Target, a bacterial DinB family protein: MFKSNAVRSLVELHEVELNRFFDVWQTFRATGTALPVTADPNYASADHLGGHVMRAARNYLTWIGACVKRPVTDVDPDNETVSVAGKGRAFLDDVLAAWPRHLASLEDRELSPATYKSRWNEDYSVEQMLEHAVVHPMRHRRQLERLMQEAGHAA
Starting nanobody, numbered straight along the chain: QVQLVESGGGLVQAGGSLRLSCAASGRTSSLYYMGWFRQAPGKERESVAAIKLDDGKTHYADSVKGRFTISRDNSKNTVYLQMNSLKPEDTAVYYCAAIDPNNLGLFDDFDYWGQGTQVTVSS

Modelled complex:
């Protein structure tokens, strides 16, 4: 199925981390734990944050597709974080199914050393895009776990 | 921890200029990008400009290209937004934000945010 073992591993890790994020996020919403008071719009509510993470997972896929000239056109294009959060598992499962469907054809030579500009004019290889896509939900999951621990479960 | 403090906002006539400053303090040695966002009433926050702190590469939103310039003074841990040819549609609260690479926030994940400074452009 996958032409690249590295791509297979990263797609599998992405699925694991994104599912772990989702489970922790659902628990976070249920506990009513407060987010930090900050000007970051992604932290305006638990729904804003969850939508941000799931939308980002979709956006990494569409970014990679554009860079390798194989555009991804069959995923939910919703850009509104609260709307994405409201779709919840359905949005997440759509993204998780799309990742192997679109990335199985990537070959090792497409992972590096060619780079592509981010919206912030930073150079990324496809391998770096994949690695960052895995770490992104992991970072937010660990933050939510820490916040719950500090607010109630650690007390 | 990193704190970001904006200054330089205010009221200006259309066609005028303002210079915003964002001073960073705390553990600033690991900051990777700094940038400016803005939010008009009833609208979502949007990116305006960003600068990579190691090599000075910049990015601008299309709506401000040619009118706004981001720059940095690494000796003062400060970035500036020079805003020229201001229009009423530039009216917004302007926020400074920064990314710490150890937090791995890459696309829209800025790790630190300032409190915002109001810019009002009258016709």
């Amino acid at each position: 199925m996958f032409k690249s073992n590295a791509v297979r591993s990263l797609v599998e890790l992405h699925e694991v981390e994104l599912n772990r994020f989702f489970d922790v996020w659902q628990t976070f919403r249920a506990t009513g734990t407060a987010l930090p008071v900050t000007a970051d719009p992604n932290y305006a509510s638990a729904d804003h944050l969850g939508g941000h993470v799931m939308r980002a997972a979709r956006n990494y896929l569409t970014w990679i597709g554009a860079c390798v000239k194989r555009p991804v056109t069959d995923v939910d294009p919703d850009n509104e974080t609260v709307s994405v959060a409201g779709k919840g598992r359905a949005f997440l499962d759509d993204v998780l199914a799309a990742w192997p469907r679109h990335l199985a054809s990537l070959e090792d030579r497409e992972l590096s050393p060619a780079t592509y500009k981010s919206r912030w004019n930073e150079d990324y290889s496809v391998e770096q895009m994949l690695e960052h896509a895995v770490v992104h939900p992991m970072r937010h999951r660990r933050q939510l776990e820490r916040l719950m621990q500090e607010a109630g479960h650690a007390a | 921890q990193v704190q970001l403090v904006e200054s330089g906002g205010g009221l200006v006539q259309a066609g005028g200029s303002l210079r915003l400053s964002c001073a960073a303090s705390g553990r600033t040695s690991s900051l990777y990008y700094m940038g400016w966002f803005r939010q008009a009433p009833g609208k979502e926050r949007e990116s305006v400009a960003a600068i990579k702190l190691d090599d000075g590469k910049t990015h601008y939103a299309d709506s401000v290209k040619g009118r706004f310039t981001i720059s940095r003074d690494n000796s003062k841990n400060t970035v500036y937004l020079q805003m020229n040819s201001l229009k009423p549609e530039d009216t917004a609260v302007y926020y400074c934000a920064a990314i710490d690479p150890n937090n791995l926030g890459l696309f829209d994940d800025f790790d630190y945010w300032g409190q915002g400074t109001q810019v009002t452009v009258s016709s």
Nothing here was tested at the bench: the structures are modelled, and so is every effect on binding.

## Candidate 1: A50L + G105D + D109Q + F110M

Against the target, the A50L + G105D + D109Q + F110M variant was predicted to perform worse than the reference, which stayed as it was. In the reference, A50 and F110 both lay against the target's W120, and G105 only grazed R139. D109 did more, with hydrogen bonds to H52, H136 and H140 and a salt bridge to R139. The model gave no reliable placement for the new side chains. One likely factor is that glutamine is neutral and can't keep that salt bridge.

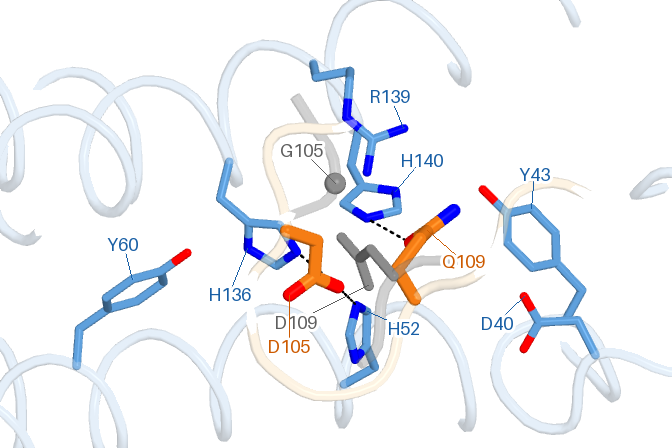
D109Q and G105D, with the old side chains in gray, the new ones in orange and the target's D40, Y43, H52, Y60, H136, R139 and H140 in blue. Each close-up shows one of several predicted models, with close polar atoms joined by dashes; the text follows the consensus of the predictions, so the two can differ.

## Candidate 2: F107Y + D111S

Judged against the reference, the F107Y + D111S variant's predicted hold on the target was looser, so neither change was kept. F107 had been packed against the target's Y60, W63, S118 and R119, with its backbone hydrogen bonded to W120. D111 had formed a salt bridge with R139. The variant's own pose was too uncertain to read, but serine has no charge to offer R139, which may be part of the loss.

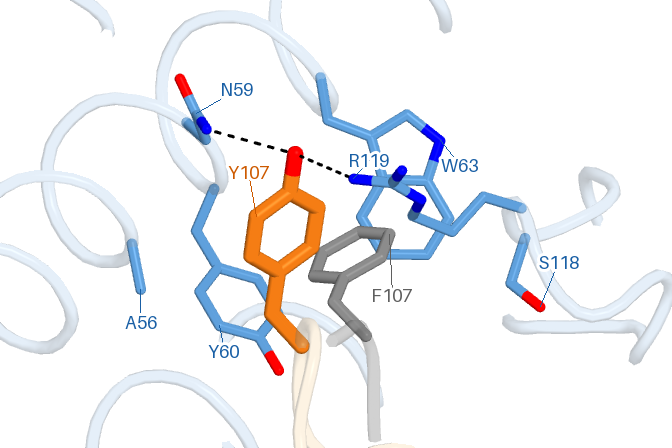
F107Y, with the target's A56, N59, Y60, W63, S118 and R119.

## Candidate 3: Y33F + L104D

Under Y33F + L104D, predicted binding was better, and both changes went into the reference. Y33 had hydrogen bonded to E122 and to the backbone of W120 and E122 on the target; F33 kept only packing on E122. L104 had rested on V135, while D104 hydrogen bonded to Y60 and H132 and packed on Y124 and H132. A polar side chain probably suited those neighbours better than leucine did, though the two changes weren't separated.

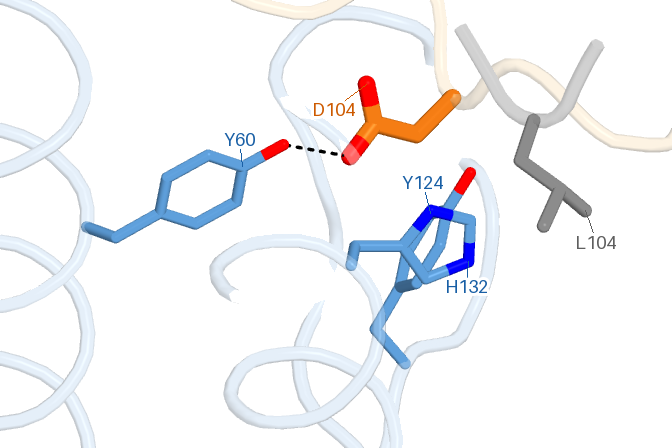
L104D, with the old binder laid onto the new pose, and the target's Y60, Y124 and H132.

## Candidate 4: F33L + N103H + F107W

The binder bearing F33L + N103H + F107W was predicted to underperform the reference by a wide margin, and the reference stood. There, F33 packed on the target's E122, N103 made only slight contact with R139, and F107 sat against A56, N59 and Y60. No trustworthy pose came out for the variant. Tryptophan is bulkier than phenylalanine and may not have fitted at 107, but that's a guess.

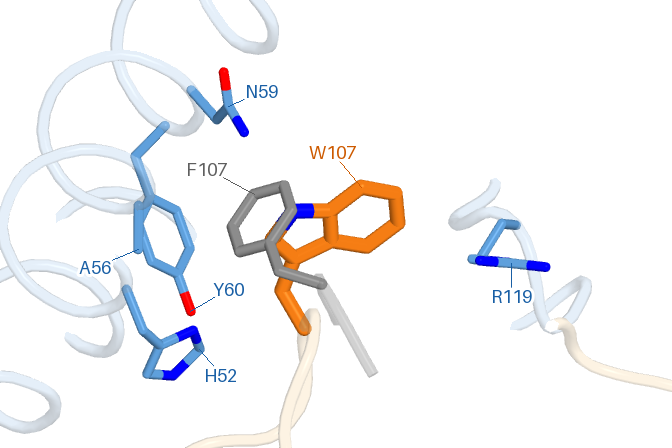
F107W, with the variant laid onto the earlier design's pose, and the target's H52, A56, N59, Y60 and R119.

## Candidate 5: Y32R + L106H + D109Q

Against the reference, the Y32R + L106H + D109Q variant lost heavily on predicted affinity, and none of it was carried forward. Y32 had hydrogen bonded to the target's E122, and L106 had packed on Y60 and W63. D109 had packed on H52, hydrogen bonded to H136 and paired with R139, despite sitting near the like-charged D40. The new contacts couldn't be modelled with confidence. Losing the negative charge at 109 is a plausible contributor.

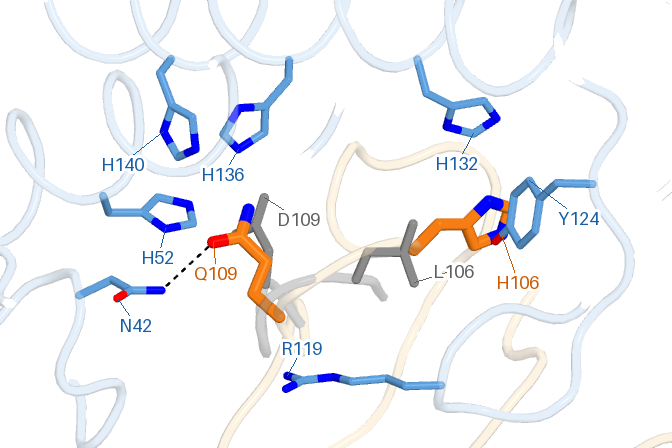
D109Q and L106H, with the target's N42, H52, R119, Y124, H132, H136 and H140.

## Candidate 6: G105W + F107I

Should the binder carry G105W + F107I, its affinity for the target would be expected to fall; the reference didn't change. W105 did find packing on the target's E122 and Y124, but G105's backbone hydrogen bond to W120 was gone. F107 had packed on A56, N59 and Y60, whereas I107 merely brushed H52 and N59. Isoleucine is smaller and not aromatic, which probably left that patch poorly covered.

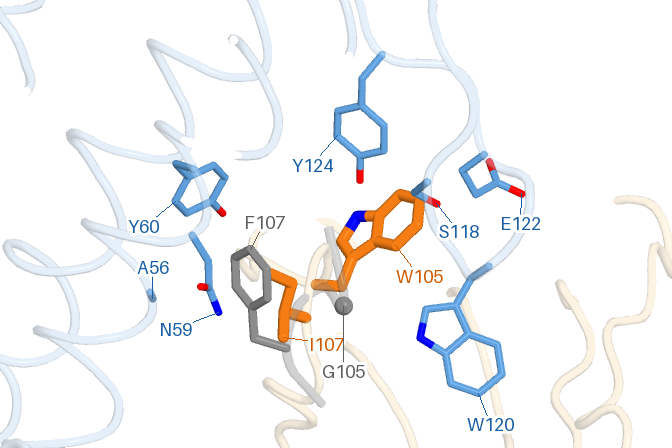
F107I and G105W, with the target's A56, N59, Y60, S118, W120, E122 and Y124.

## Candidate 7: I99K + D104R + G105F + L106P

Against the target, the I99K + D104R + G105F + L106P variant was predicted to perform far better than the reference, and all four changes were adopted. K99 only skimmed the target's W120. R104 gave up D104's bonds to Y60 and H132 for a salt bridge with E122 and a backbone hydrogen bond to Y124. F105 packed on H132, V135, H136 and R139. P106 kept L106's packing on Y60 and W63, added Y124, and gained a backbone hydrogen bond to W120. F105 probably helped by adding a large nonpolar surface where glycine had no side chain, but the gain belongs to the set.

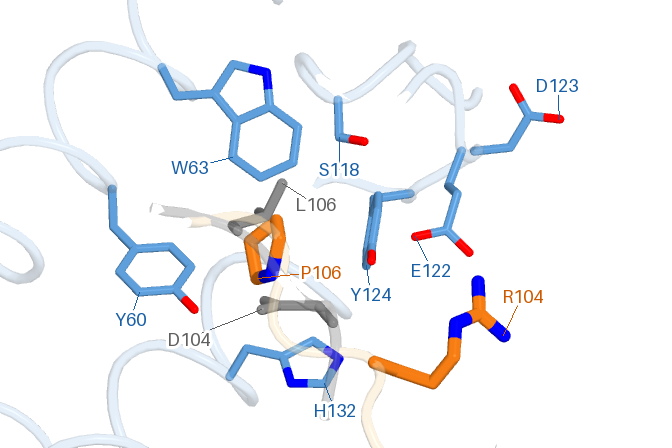
L106P and D104R, with the target's Y60, W63, S118, E122, D123, Y124 and H132.

## Candidate 8: F33Y + P106G + D108L

Judged against the reference, the F33Y + P106G + D108L variant's predicted hold on the target was much looser, and the reference was left alone. F33 had packed on the target's W120, and P106 on Y60, W63 and Y124. D108 had made a salt bridge with R119 and a backbone hydrogen bond to N42. The variant's pose wasn't dependable. Leucine can't form a salt bridge, so an unpaired R119 may explain some of the drop.

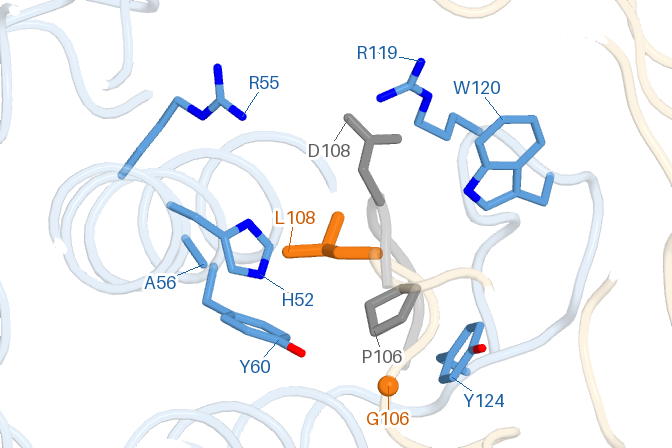
P106G and D108L, with the variant laid onto the earlier design's pose, and the target's H52, R55, A56, Y60, R119, W120 and Y124.

## Candidate 9: H59D + F105V + P106Y

Under H59D + F105V + P106Y, predicted binding was far worse, so the reference carried on unchanged. H59 had packed on the target's W120 and hydrogen bonded to the backbone of R119; D59 just touched R119. V105 kept only light contact with H136 and R139, and Y106 had no lasting contact at all. K99 did gain a salt bridge with E122. Valine is much smaller than phenylalanine, which likely cost coverage at 105.

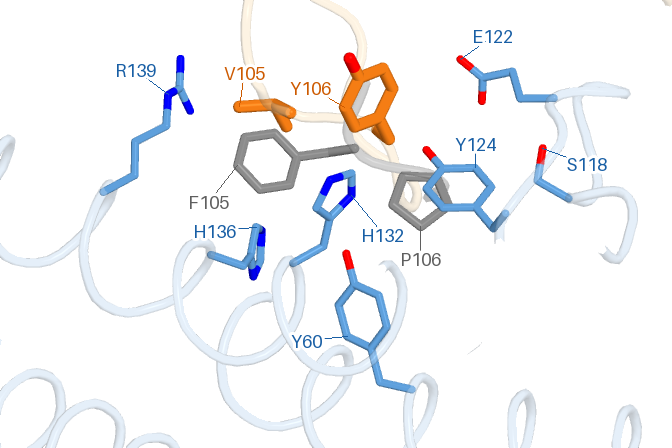
P106Y and F105V, with the target's Y60, S118, E122, Y124, H132, H136 and R139.

## Candidate 10: K99R + P106N + F107R + F110L

The binder bearing K99R + P106N + F107R + F110L was predicted to underperform the reference badly, and nothing was kept. R99 formed a salt bridge with the target's E122, and L110 still packed on W120 as F110 had. N106 swapped P106's packing and backbone bond for a hydrogen bond to R139. R107 stayed on Y60 and W63 but left N59, and F105 lost its packing on H136 and R139. Trading nonpolar side chains for polar ones at 106 and 107 probably hurt.

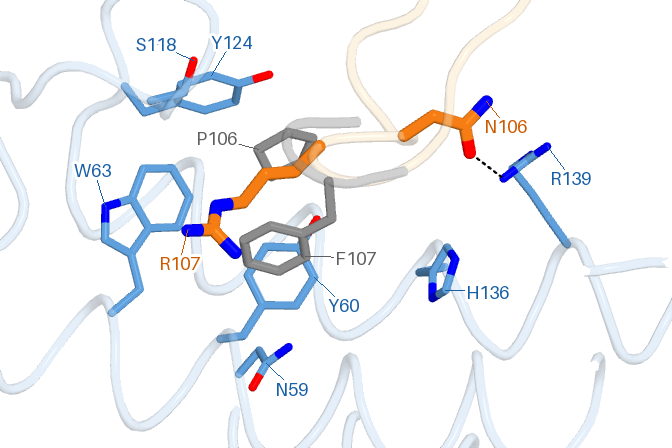
F107R and P106N, with the target's N59, Y60, W63, S118, Y124, H136 and R139.

## Candidate 11: F33I + K57S + N102R

Against the reference, the F33I + K57S + N102R variant won on predicted affinity, and all three changes were carried forward. I33 packed on the target's E122 as well as W120. S57 lightly touched N121, where K57 had sat near the like-charged K117. R102, like N102, had no steady contact. K99 also picked up a salt bridge with E122, while D109 lost its hydrogen bond to H140. Relieving the repulsion near K117 may have helped, but the changes weren't tested apart.

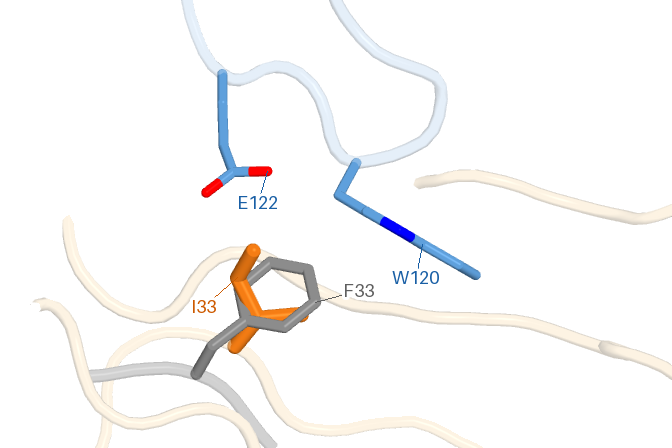
F33I, with the target's W120 and E122.

## Candidate 12: K99I + R104G + F105K + F110L

Should the binder carry K99I + R104G + F105K + F110L, its affinity for the target would be predicted to fall sharply; the reference held. It had K99 paired with the target's E122, R104 packed on H132 with a backbone hydrogen bond to Y124, F105 on H132, V135, H136 and R139, and F110 on W120. No clear pose emerged for the replacements. Isoleucine can't replace the K99 salt bridge, a likely part of the loss.

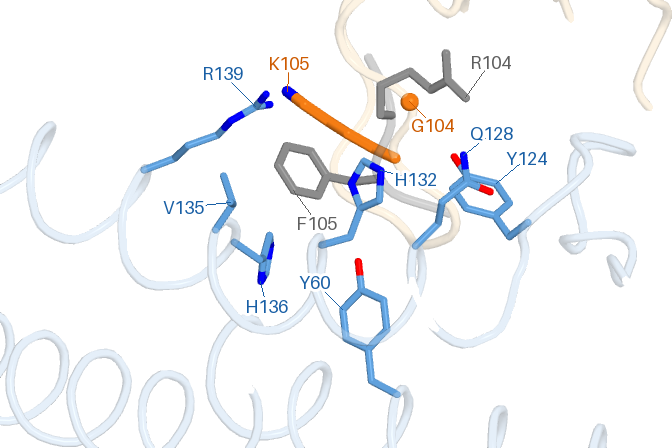
F105K and R104G, with the target's Y60, Y124, Q128, H132, V135, H136 and R139.

## Candidate 13: S57Y + T58Y + F105H + D109G

Against the target, the S57Y + T58Y + F105H + D109G variant was predicted to perform far worse than the reference, which remained in place. Y57 packed on the target's W120 and N121, but Y58 lost T58's backbone hydrogen bond to N121. H105 reached only H132, by packing and a hydrogen bond. D109 had hydrogen bonded to H52 and H136, and G109 just grazed D40 and N42. Glycine has no side chain to make such bonds, which fits the drop.

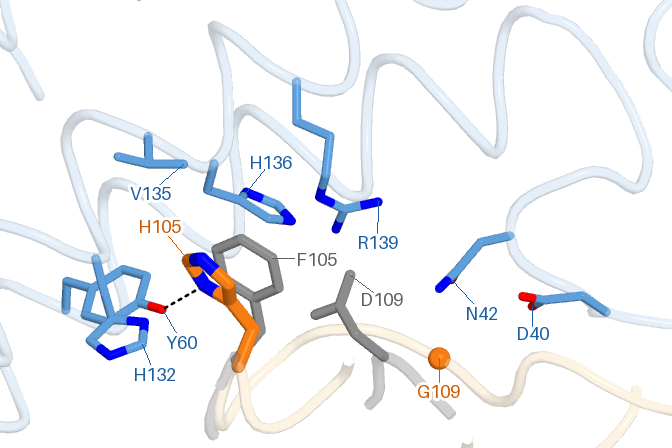
F105H and D109G, with the target's D40, N42, Y60, H132, V135, H136 and R139.

## Candidate 14: I33L + H59W + K99N + F107Y

Judged against the reference, the I33L + H59W + K99N + F107Y variant's predicted hold on the target was far looser, so no change was taken up. L33 and W59 still packed on the target's W120 but lost E122 and R119 respectively. Y107 kept its packing on N59, Y60 and W63 without the backbone hydrogen bond to W120. N99 made no steady contact. Asparagine is neutral, so the K99 salt bridge with E122 was lost, probably at a cost.

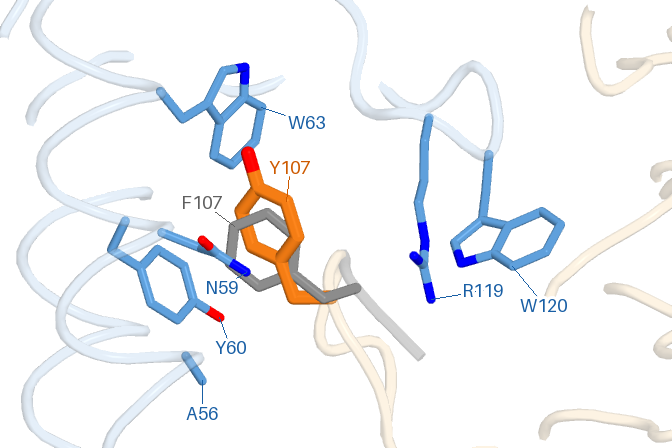
F107Y, with the target's A56, N59, Y60, W63, R119 and W120.

## Candidate 15: Y32F + H59T + F105L + P106F

Under Y32F + H59T + F105L + P106F, predicted binding was worse, and the reference stayed put. F32 packed on the target's E122 just as Y32 had. T59 only brushed R119, W120 and N121. L105 held on to H132 alone, adding a backbone hydrogen bond there, and F106 moved from Y60, W63 and Y124 to H136. Leucine's smaller, non-aromatic side chain may have covered too little at 105.

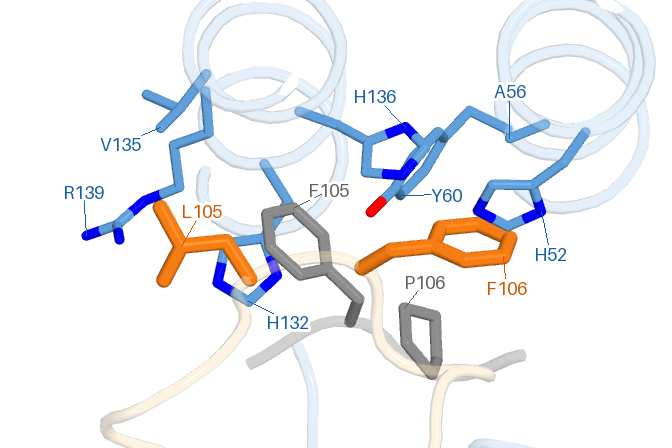
P106F and F105L, with the old binder laid onto the new pose, and the target's H52, A56, Y60, H132, V135, H136 and R139.

## Candidate 16: I33D + K99P + R104V + F105T

The binder bearing I33D + K99P + R104V + F105T was predicted to underperform the reference by a large margin, and the reference was kept. I33 had packed on the target's W120 and E122, K99 had paired with E122, R104 had packed on H132, and F105 had covered H132, V135, H136 and R139. The variant's pose was unreliable. An aspartate at 33 would put negative charge near E122, a plausible source of repulsion.

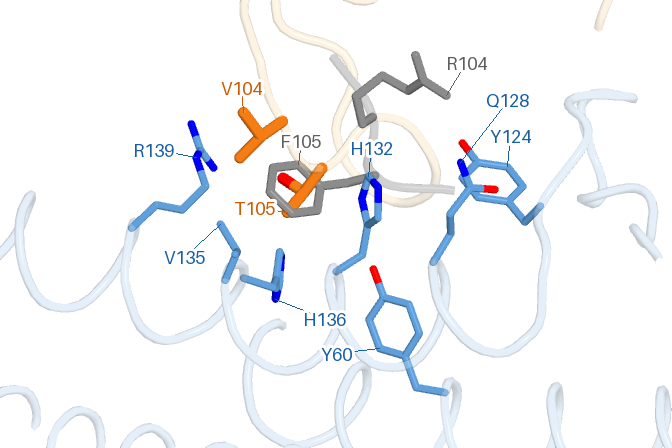
F105T and R104V, with the variant laid onto the earlier design's pose, and the target's Y60, Y124, Q128, H132, V135, H136 and R139.

## Candidate 17: R104Q + F105R + F107Y

Against the reference, the R104Q + F105R + F107Y variant lost by a wide margin on predicted affinity and wasn't adopted. Q104 only skimmed the target's H132, V135 and R139. R105 packed on R139 alone. Y107 kept N59 and Y60 but lost W63, and its backbone bond shifted from W120 to Y60. D108 also lost its salt bridge with R119. Two like charges, R105 and R139, probably repelled each other.

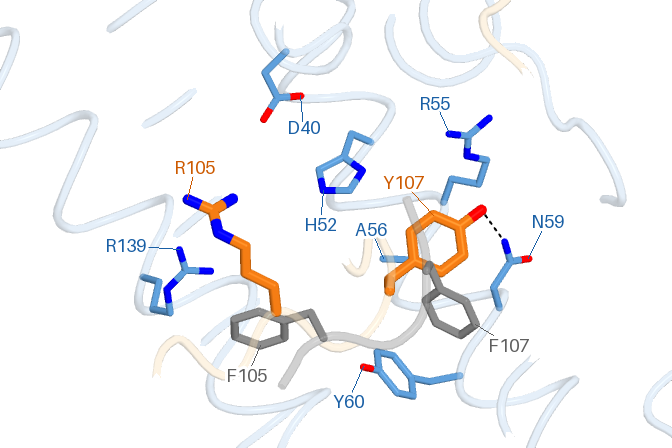
F107Y and F105R, with the target's D40, H52, R55, A56, N59, Y60 and R139.

## What this target wants from a binder

The best design overall was candidate 11, predicted to bind far better than the start. It differs by Y33I, K57S, I99K, N102R, L104R, G105F and L106P: QVQLVESGGGLVQAGGSLRLSCAASGRTSSLYIMGWFRQAPGKERESVAAIKLDDGSTHYADSVKGRFTISRDNSKNTVYLQMNSLKPEDTAVYYCAAKDPRNRFPFDDFDYWGQGTQVTVSS

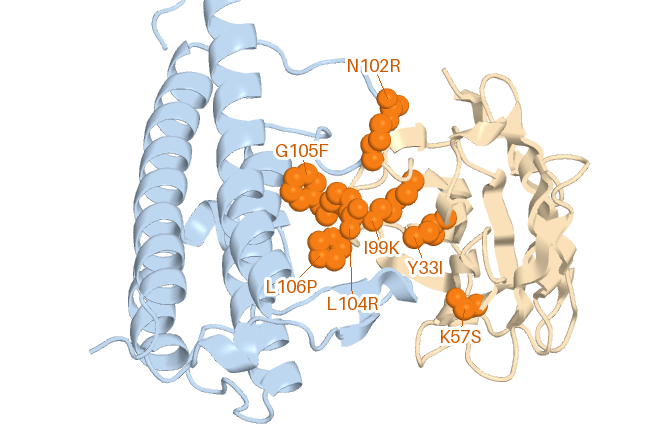
The whole final complex, with the target in pale blue, the binder in pale orange and the side chains that differ from the start as orange spheres.

Every candidate combined changes, so these are leanings rather than proof for any one position. The predictions favor a CDR3 centred on F105, P106 and F107. F105 covers the target's H132, V135, H136 and R139, and the smaller, polar or positively charged replacements tried there all came in losing sets. P106 and F107 cover Y60 and W63; tyrosine, tryptophan, isoleucine and arginine at 107 all sat in losing sets too.

Around that core, charge seems to matter. The predictions favor aspartate at 108, facing R119, and at 109, facing H52 and H136. They also favor a positive charge at 99 for E122, though K99R kept that salt bridge in a losing set. At 104, arginine was in the best design, and glycine, glutamine and valine were in losing ones. At 33, a nonpolar side chain against W120 and E122 looks suitable, but leucine didn't do well in its sets, so shape may count as well.

What to avoid, on these predictions, is positive charge near R139, negative charge near E122, and giving up the aspartates at 108 and 109.